# Stepwise substitutions in a nanobody against a Pseudovibrio Nlp-family regulator

The target was an Nlp-family transcriptional regulator from Pseudovibrio.

Target sequence (possibly one domain of the protein): MTHTREDDMDSAEILFLLRKAGRSYAFVDRTYTLPKGTAVNTARQPHPRGEQALAKVLGLSPLNIWPSRYDASTGERLSPQPLENYRTQRILAQRQNVTPDLTCEAAA

Starting nanobody (numbered sequentially, not by an antibody scheme): QVQLVESGGGLVQPGRSLRLSCAASGYDFDILYMAWYRQAPGKQRELVASILITGRIRYADSVKGRFTISRDNGKNTVYLQMNSLKPEDTAVYYCNVGYGEYWGQGTQVTVSS

Computed backbone of the complex, before any changes:
Amino acid sequence: MTHTREDDMDSAEILFLLRKAGRSYAFVDRTYTLPKGTAVNTARQPHPRGEQALAKVLGLSPLNIWPSRYDASTGERLSPQPLENYRTQRILAQRQNVTPDLTCEAAA
Amino acid sequence: QVQLVESGGGLVQPGRSLRLSCAASGYDFDILYMAWYRQAPGKQRELVASILITGRIRYADSVKGRFTISRDNGKNTVYLQMNSLKPEDTAVYYCNVGYGEYWGQGTQVTVSS
């Protein structure tokens, strides 16, 4: 079973869950000795250490958070990651209106 | 002091139903993740179903369409409705609160003629 990035939690949903657990993105960075901003960036694009750290703090598996980054049948992290998972809003290419590909996904 | 109280297991004939319950107490924060796992003799413990506080649900492929997980956040209780039971569902079923954090003692479910 293969999932797309549309199935992943976004940074706002992850933040909501962190706050329900009494935590923050900064707490994750400090607790797992990650560079500042790593947990927030992990919500936006693949980062193996950040994925493990966020999952641990939330009490979830990384597959629960980012189905598109893991093989649903084995639970193993995909390697290499699909390039789509690295796509971010292009700020420098485009002082223009750049819509993330995921903005076309159905709202839950 | 986290305590998990499981109930609802037993011996049933194929095609029948059971409903498992697990109530959690003593957890310091909102419980984000609740799940049921099972372990048959000689096999590894496997996820049966999980449910997040937001309502996101996952099922093992082998139980989709037959089992239903739900939770009552006011009671910190997770349920597993098991319909159309098969002999292959025979296992000890474990309640899990917090992914991998706390485990119930397990309740036996036996599906046999």

Every structure and binding outcome here was predicted computationally, and none was measured.

## Step 1: R56M

For the binder carrying R56M in CDR2, predicted association with the target was disfavored relative to the baseline, which was still the starting design. The arginine had formed a salt bridge with target E13, hydrogen-bonded to the backbone of D7 and packed against M9 and E13. Methionine is long but uncharged and cannot replace those polar interactions, which may be why the variant had no reliable pose. R56 stayed.

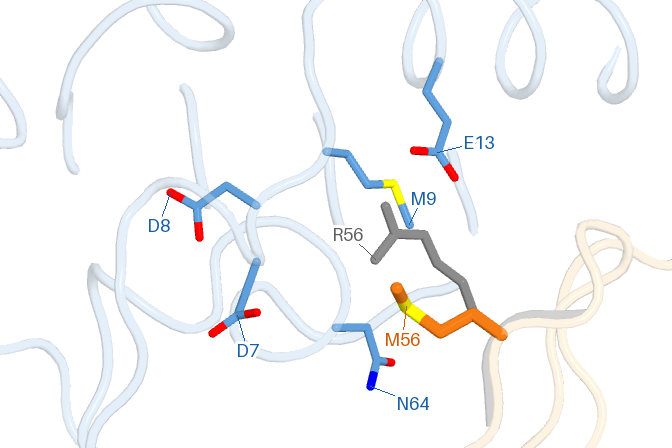
R56M overlaid on the earlier pose near target D7, M9 and E13, with the old side chain gray, the new one orange and target residues blue. Throughout, dashed lines are the polar contacts of just the one model drawn; the description keeps to bonds found in a majority of the models.

## Step 2: L52I

When introduced into CDR2, L52I improved predicted binding. Leucine had only grazed target M9 and L60, whereas isoleucine packed against L60 and N64. The two side chains are isomers, so the gain probably came from shape, with isoleucine branching closer to the backbone. This variant became the baseline.

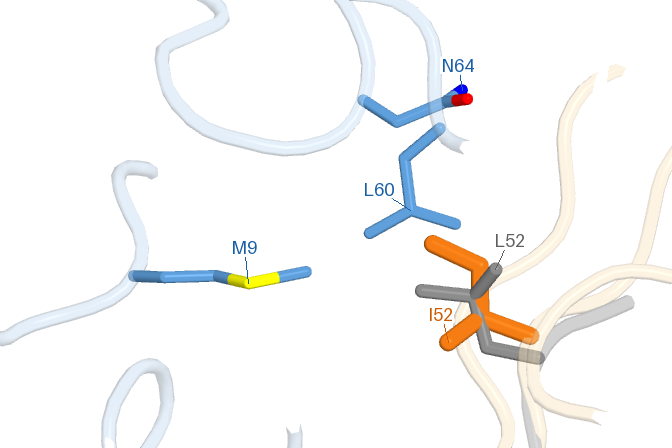
L52I beside target M9, L60 and N64.

## Step 3: Y33P

The Y33P variant probably bound the target worse than the baseline. This CDR1 tyrosine had rested against target L60, and with proline the complex could not be modelled with confidence. Losing the aromatic side chain was a plausible cause, and proline may also have strained the backbone. Y33 was kept.

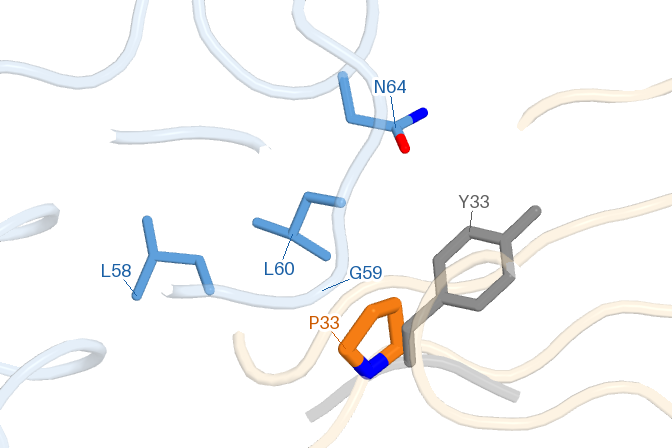
Y33P overlaid on the earlier pose, with target L58, G59, L60 and N64.

## Step 4: R56T

Benchmarked against the baseline, the R56T variant ranked far lower for predicted binding. No dependable pose emerged. Threonine can form hydrogen bonds, but it is neutral and was probably too short to reach target E13 and the D7 backbone as arginine had. The substitution was discarded.

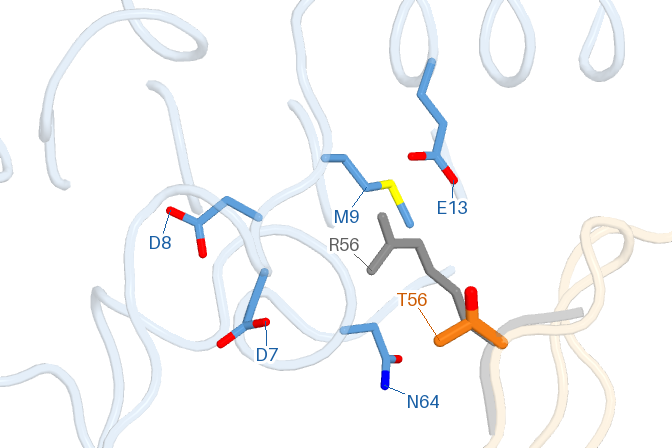
R56T overlaid on the earlier pose near target D7, M9 and E13.

## Step 5: L32I

With L32I in CDR1, predicted association was strongly favored over the baseline. Leucine had packed against target L17 and L58, and isoleucine kept both contacts while adding L60. The target's leucines formed a hydrophobic patch, and the different branching seemed to fit it more fully without any added bulk. I32 joined I52 in the baseline.

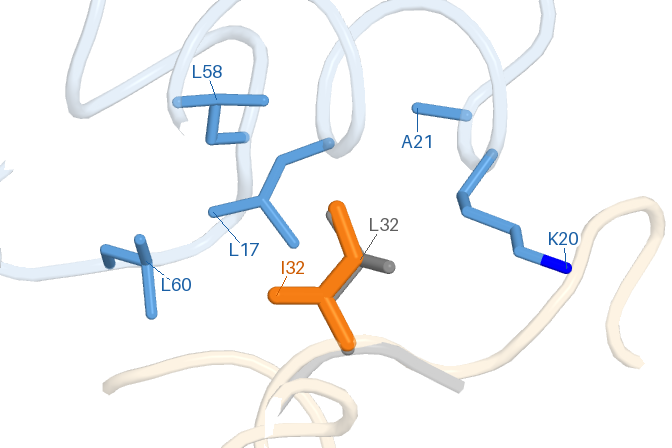
L32I among target L17, K20, A21, L58 and L60.

## Step 6: I53L

Introducing I53L into CDR2 improved modelled binding. Isoleucine had made only marginal contact with target L17, while leucine packed against both L17 and K20. Binder I52 also picked up a contact with target N64, which had lapsed in the preceding baseline.

This was the opposite swap to those at positions 32 and 52, so neither isomer appeared better in general. Here, branching farther from the backbone likely brought the methyl groups within reach of the target. L53 was carried forward.

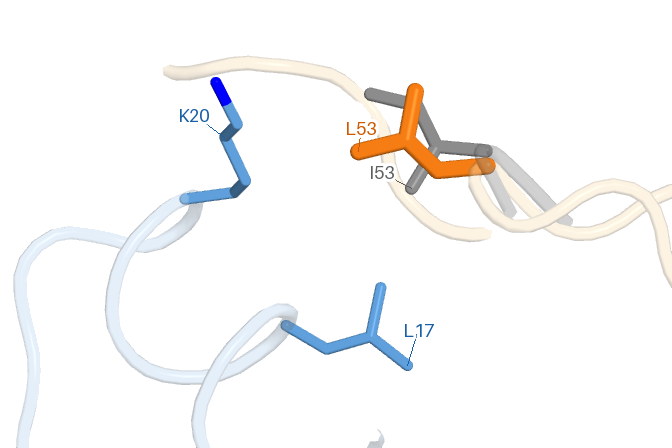
I53L next to target L17 and K20.

## Step 7: Y33L

The Y33L variant was predicted to bind much worse than the baseline. Leucine still packed against target L60, as tyrosine had, but the surroundings shifted. Binder I52 lost target N64 and gained L17, and binder Y99 gained G59.

These contacts did not readily explain so large a drop. One possibility was that the tyrosine ring helped position its neighbors in a way that leucine could not. The baseline kept Y33.

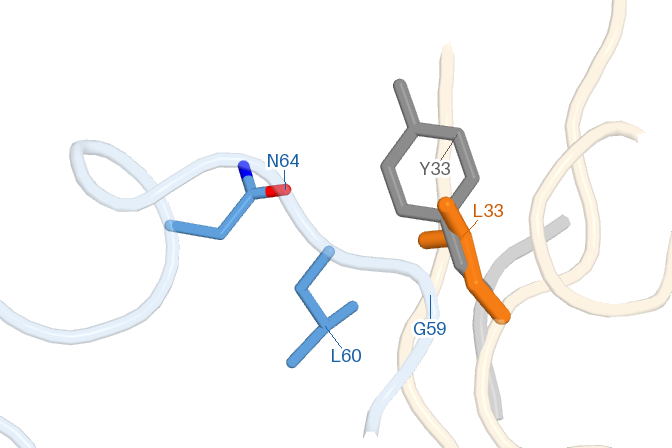
Y33L near target G59, L60 and N64.

## Step 8: R58F

Set against the baseline, the R58F variant ranked about equally for predicted binding. This CDR2 arginine had only brushed target L63 and N64, and phenylalanine made no consistent contact with the target. Trading a charge for an aromatic ring apparently mattered little at the rim of the interface. With nothing gained, R58 remained.

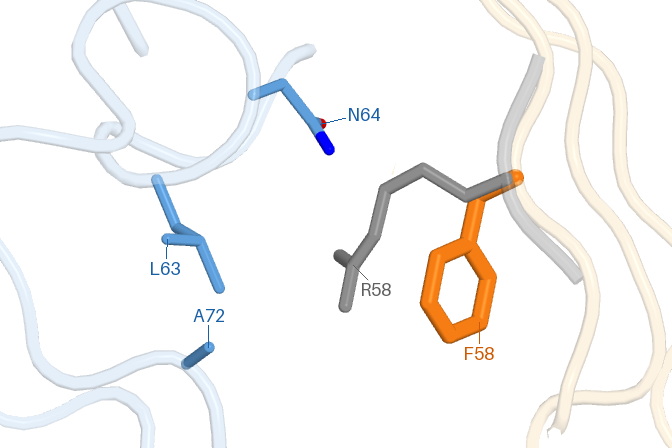
R58F with target L63, N64 and A72.

## Step 9: G98N

For the binder carrying G98N in CDR3, computed association was on par with the baseline. Glycine had been just within reach of target G59, and asparagine packed against it. There seemed to be room for a side chain, but the added contact brought no clear benefit, and G98N was not adopted.

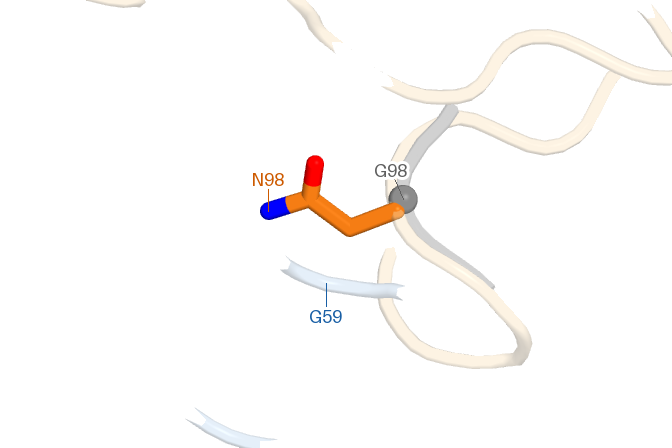
G98N beside target G59.

## Step 10: I32L

Introduced into the baseline, I32L severely impaired predicted binding. Leucine kept target L17 and L58 but lost L60. New contacts elsewhere, from binder Y33 to target N64 and from binder R58 to target L63, did not compensate.

This reversed step 5 in a binder that now carried L53, and the preference for isoleucine held. That strengthened the inference that reaching all three target leucines from position 32 mattered. I32 stayed.

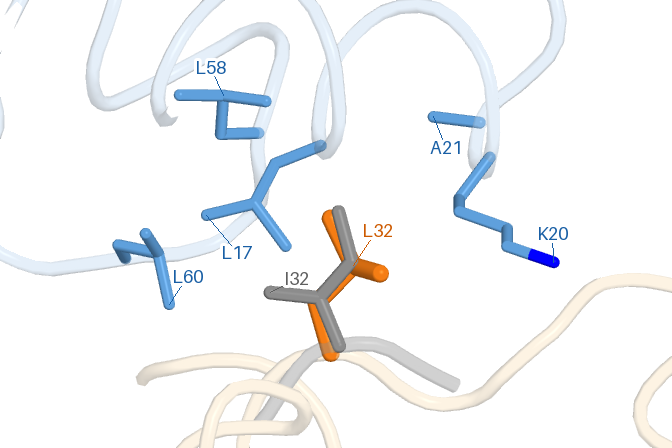
I32L among target L17, K20, A21, L58 and L60.

## Step 11: I52M

The I52M variant probably bound far worse than the baseline. Isoleucine had by now been packing against target M9, L60 and N64, whereas the methionine variant could not be placed reliably on the target. Methionine is also hydrophobic, but it is longer, unbranched and more flexible. Together with step 2, this suggested that the site needed isoleucine's compact shape, and I52 was retained.

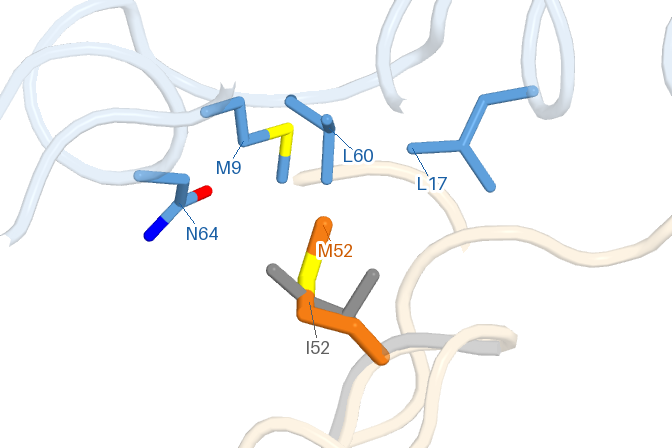
I52M overlaid on the earlier pose, with target M9, L17, L60 and N64.

## Step 12: Y33A

Compared with the baseline, the Y33A variant ranked much lower for modelled binding. Where tyrosine had packed against target L60, alanine only skimmed G59 and L60. As with Y33L, binder I52 exchanged target N64 for L17 and binder Y99 gained G59. This time binder I32 also gained target A21.

Two smaller side chains had now produced similar shifts, suggesting that the ring supported the arrangement of the interface as well as covering L60. The substitution was dropped.

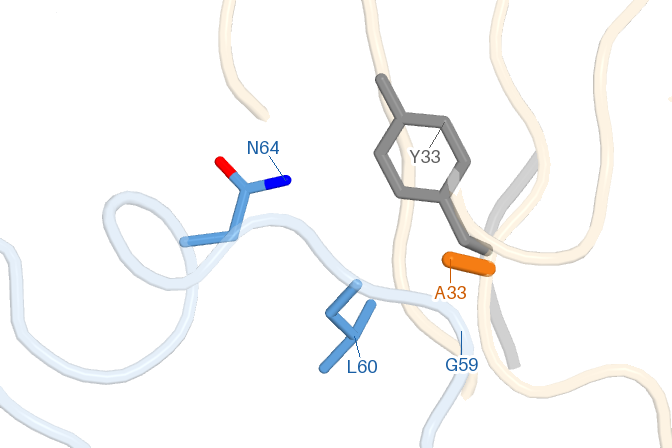
Y33A near target G59, L60 and N64.

## Step 13: Y99F

With Y99F in CDR3, predicted association was about level with the baseline. Phenylalanine preserved the packing against target L60 and S61, along with the backbone-to-backbone hydrogen bond to G59. The substitution removed only the hydroxyl, which therefore appeared dispensable. The baseline continued with Y99.

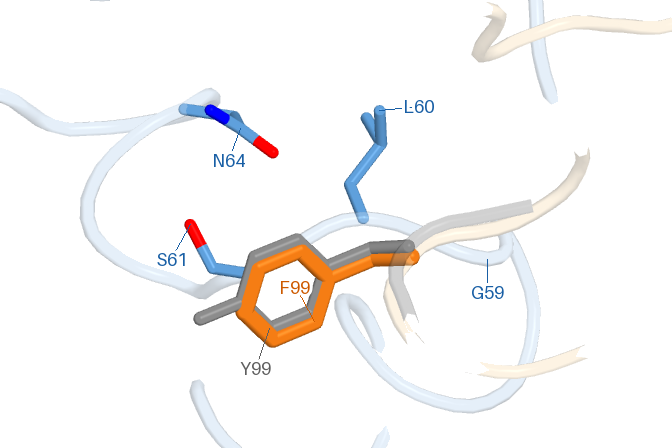
Y99F alongside target G59, L60, S61 and N64.

## Step 14: I52W

Placing I52W in the binder sharply impaired computed binding. Isoleucine had fitted against target M9, L60 and N64, but tryptophan gave no trustworthy pose. Its large, rigid ring system was probably too bulky for the space. Leucine, methionine and tryptophan had all fallen short here, so hydrophobicity alone did not seem sufficient. I52 remained.

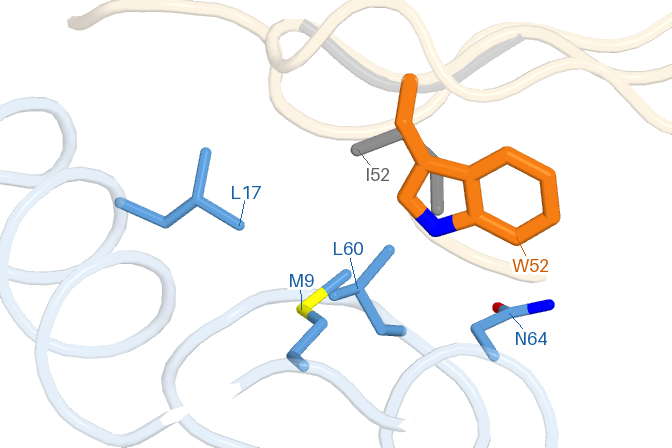
I52W overlaid on the earlier pose, with target M9, L17, L60 and N64.

## Step 15: R56H

The R56H variant was expected to bind worse than the baseline. Histidine made a hydrogen bond to target E13, but lost arginine's salt bridge, its bond to the D7 backbone and its packing against M9 and E13. Being shorter and mostly uncharged at neutral pH, it seemed able to do only part of arginine's job. R56 was kept.

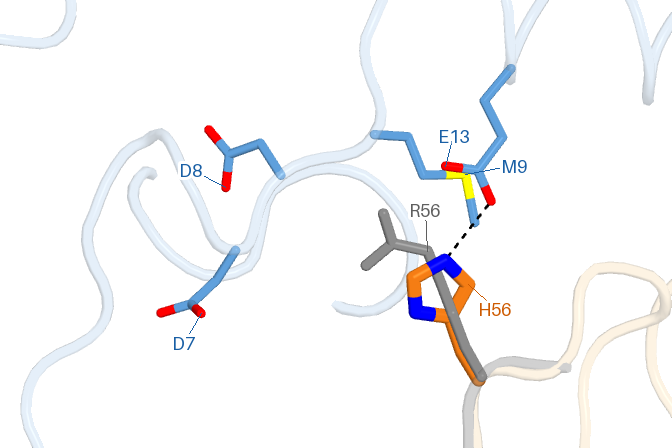
R56H near target D7, D8, M9 and E13.

## Step 16: L53H

Benchmarked against the baseline, the L53H variant ranked lower for predicted binding. Histidine kept leucine's contacts with target L17 and K20 and added F16, while binder I32 gained target A21. However, binder D30 lost its salt bridge to target K20, and binder I52 lost target N64.

The polar ring may have suited this largely hydrophobic surface less well and disturbed the interactions nearby. Touching more of the target was not enough, and L53 stayed.

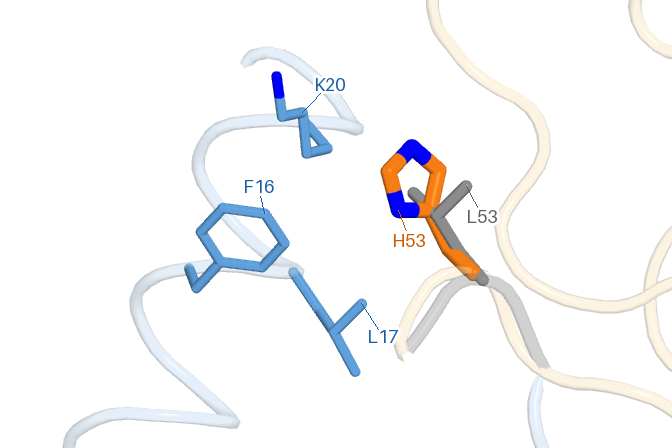
L53H against target F16, L17 and K20.

## Step 17: R56Q

For the binder carrying R56Q, modelled association was strongly disfavored relative to the baseline. The pose was too uncertain to read contacts from. Glutamine can donate hydrogen bonds, but it lacks the charge to form a salt bridge with target E13 and has less reach toward the D7 backbone.

Every replacement at this position pointed to a need for both length and positive charge, though the contacts did not explain why glutamine and threonine fared worse than methionine. R56 was retained.

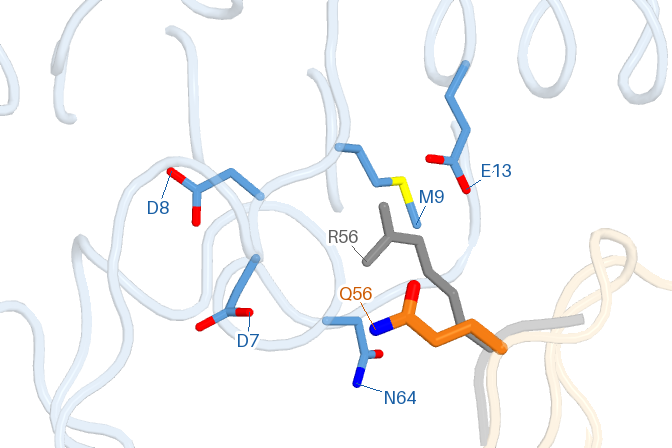
R56Q overlaid on the earlier pose near target D7, M9 and E13.

## Step 18: Y99D

When introduced into the binder, Y99D greatly impaired predicted binding. Aspartate still touched target L60 and S61 and made a hydrogen bond to the S61 backbone, but the backbone-to-backbone bond with G59 disappeared. Binder R58 gained a hydrogen bond to target N64, while binder I52 lost its contact there.

Since phenylalanine had been tolerated, the ring was probably what mattered. A small charged group would cover L60 poorly and may have let the CDR3 backbone slip. Y99D was rejected.

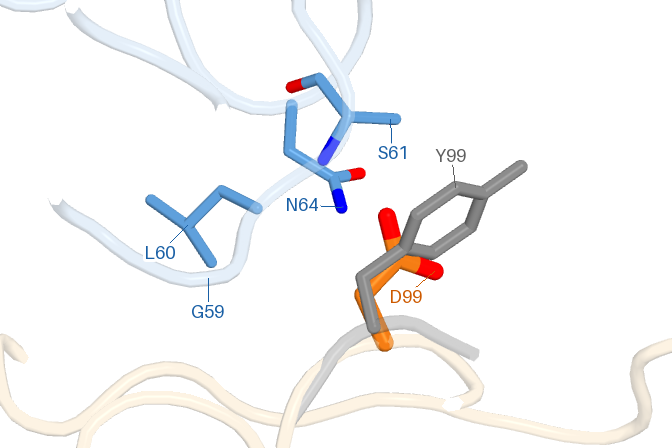
Y99D alongside target G59, L60, S61 and N64.

## What the predictions favored against this target

The best design was the baseline reached in step 6, carrying L32I, L52I and I53L. It had a confidently modelled interface and ranked far above the starting nanobody for predicted binding.

Final sequence: QVQLVESGGGLVQPGRSLRLSCAASGYDFDIIYMAWYRQAPGKQRELVASIILTGRIRYADSVKGRFTISRDNGKNTVYLQMNSLKPEDTAVYYCNVGYGEYWGQGTQVTVSS

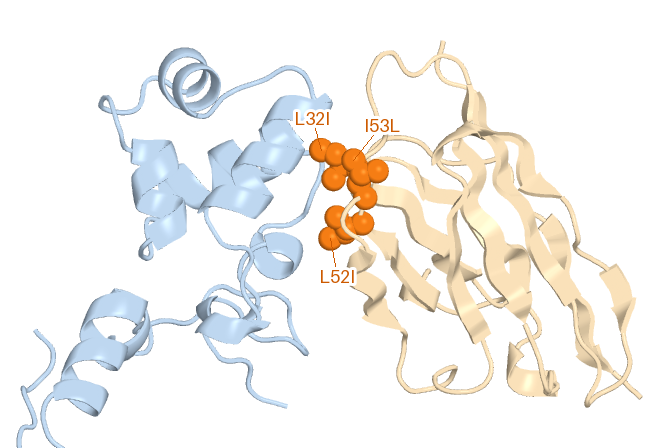
The final complex, with the target pale blue, the binder pale orange and the side chains that differ from the start as orange spheres.

On the target's hydrophobic surface, the predictions favored aliphatic side chains with the right branching. That meant isoleucine at binder position 32 against target L17, L58 and L60, isoleucine at 52 against M9, L60 and N64, and leucine at 53 against L17 and K20. They also favored rings beside target L60: tyrosine at binder position 33, and either tyrosine or phenylalanine at 99, where the backbone bonded to target G59.

At the polar edge, arginine was preferred at binder position 56, pairing with target E13 and bonding to the D7 backbone. Three other binder residues made contacts but were never varied, so their preferences remained unknown. F29 lay against target A21 and G22, D30 formed a salt bridge with K20, and T54 hydrogen-bonded to E13 while packing against F16 and L17. Binder positions 58 and 98 each tolerated the one substitution tried, without benefit.

The predictions argued against shortening or neutralizing the binder's R56, losing the ring at 33 or 99, putting a longer or bulkier side chain at 52, or placing histidine at 53. They also disfavored treating leucine and isoleucine as interchangeable, since every predicted gain came from choosing between the two.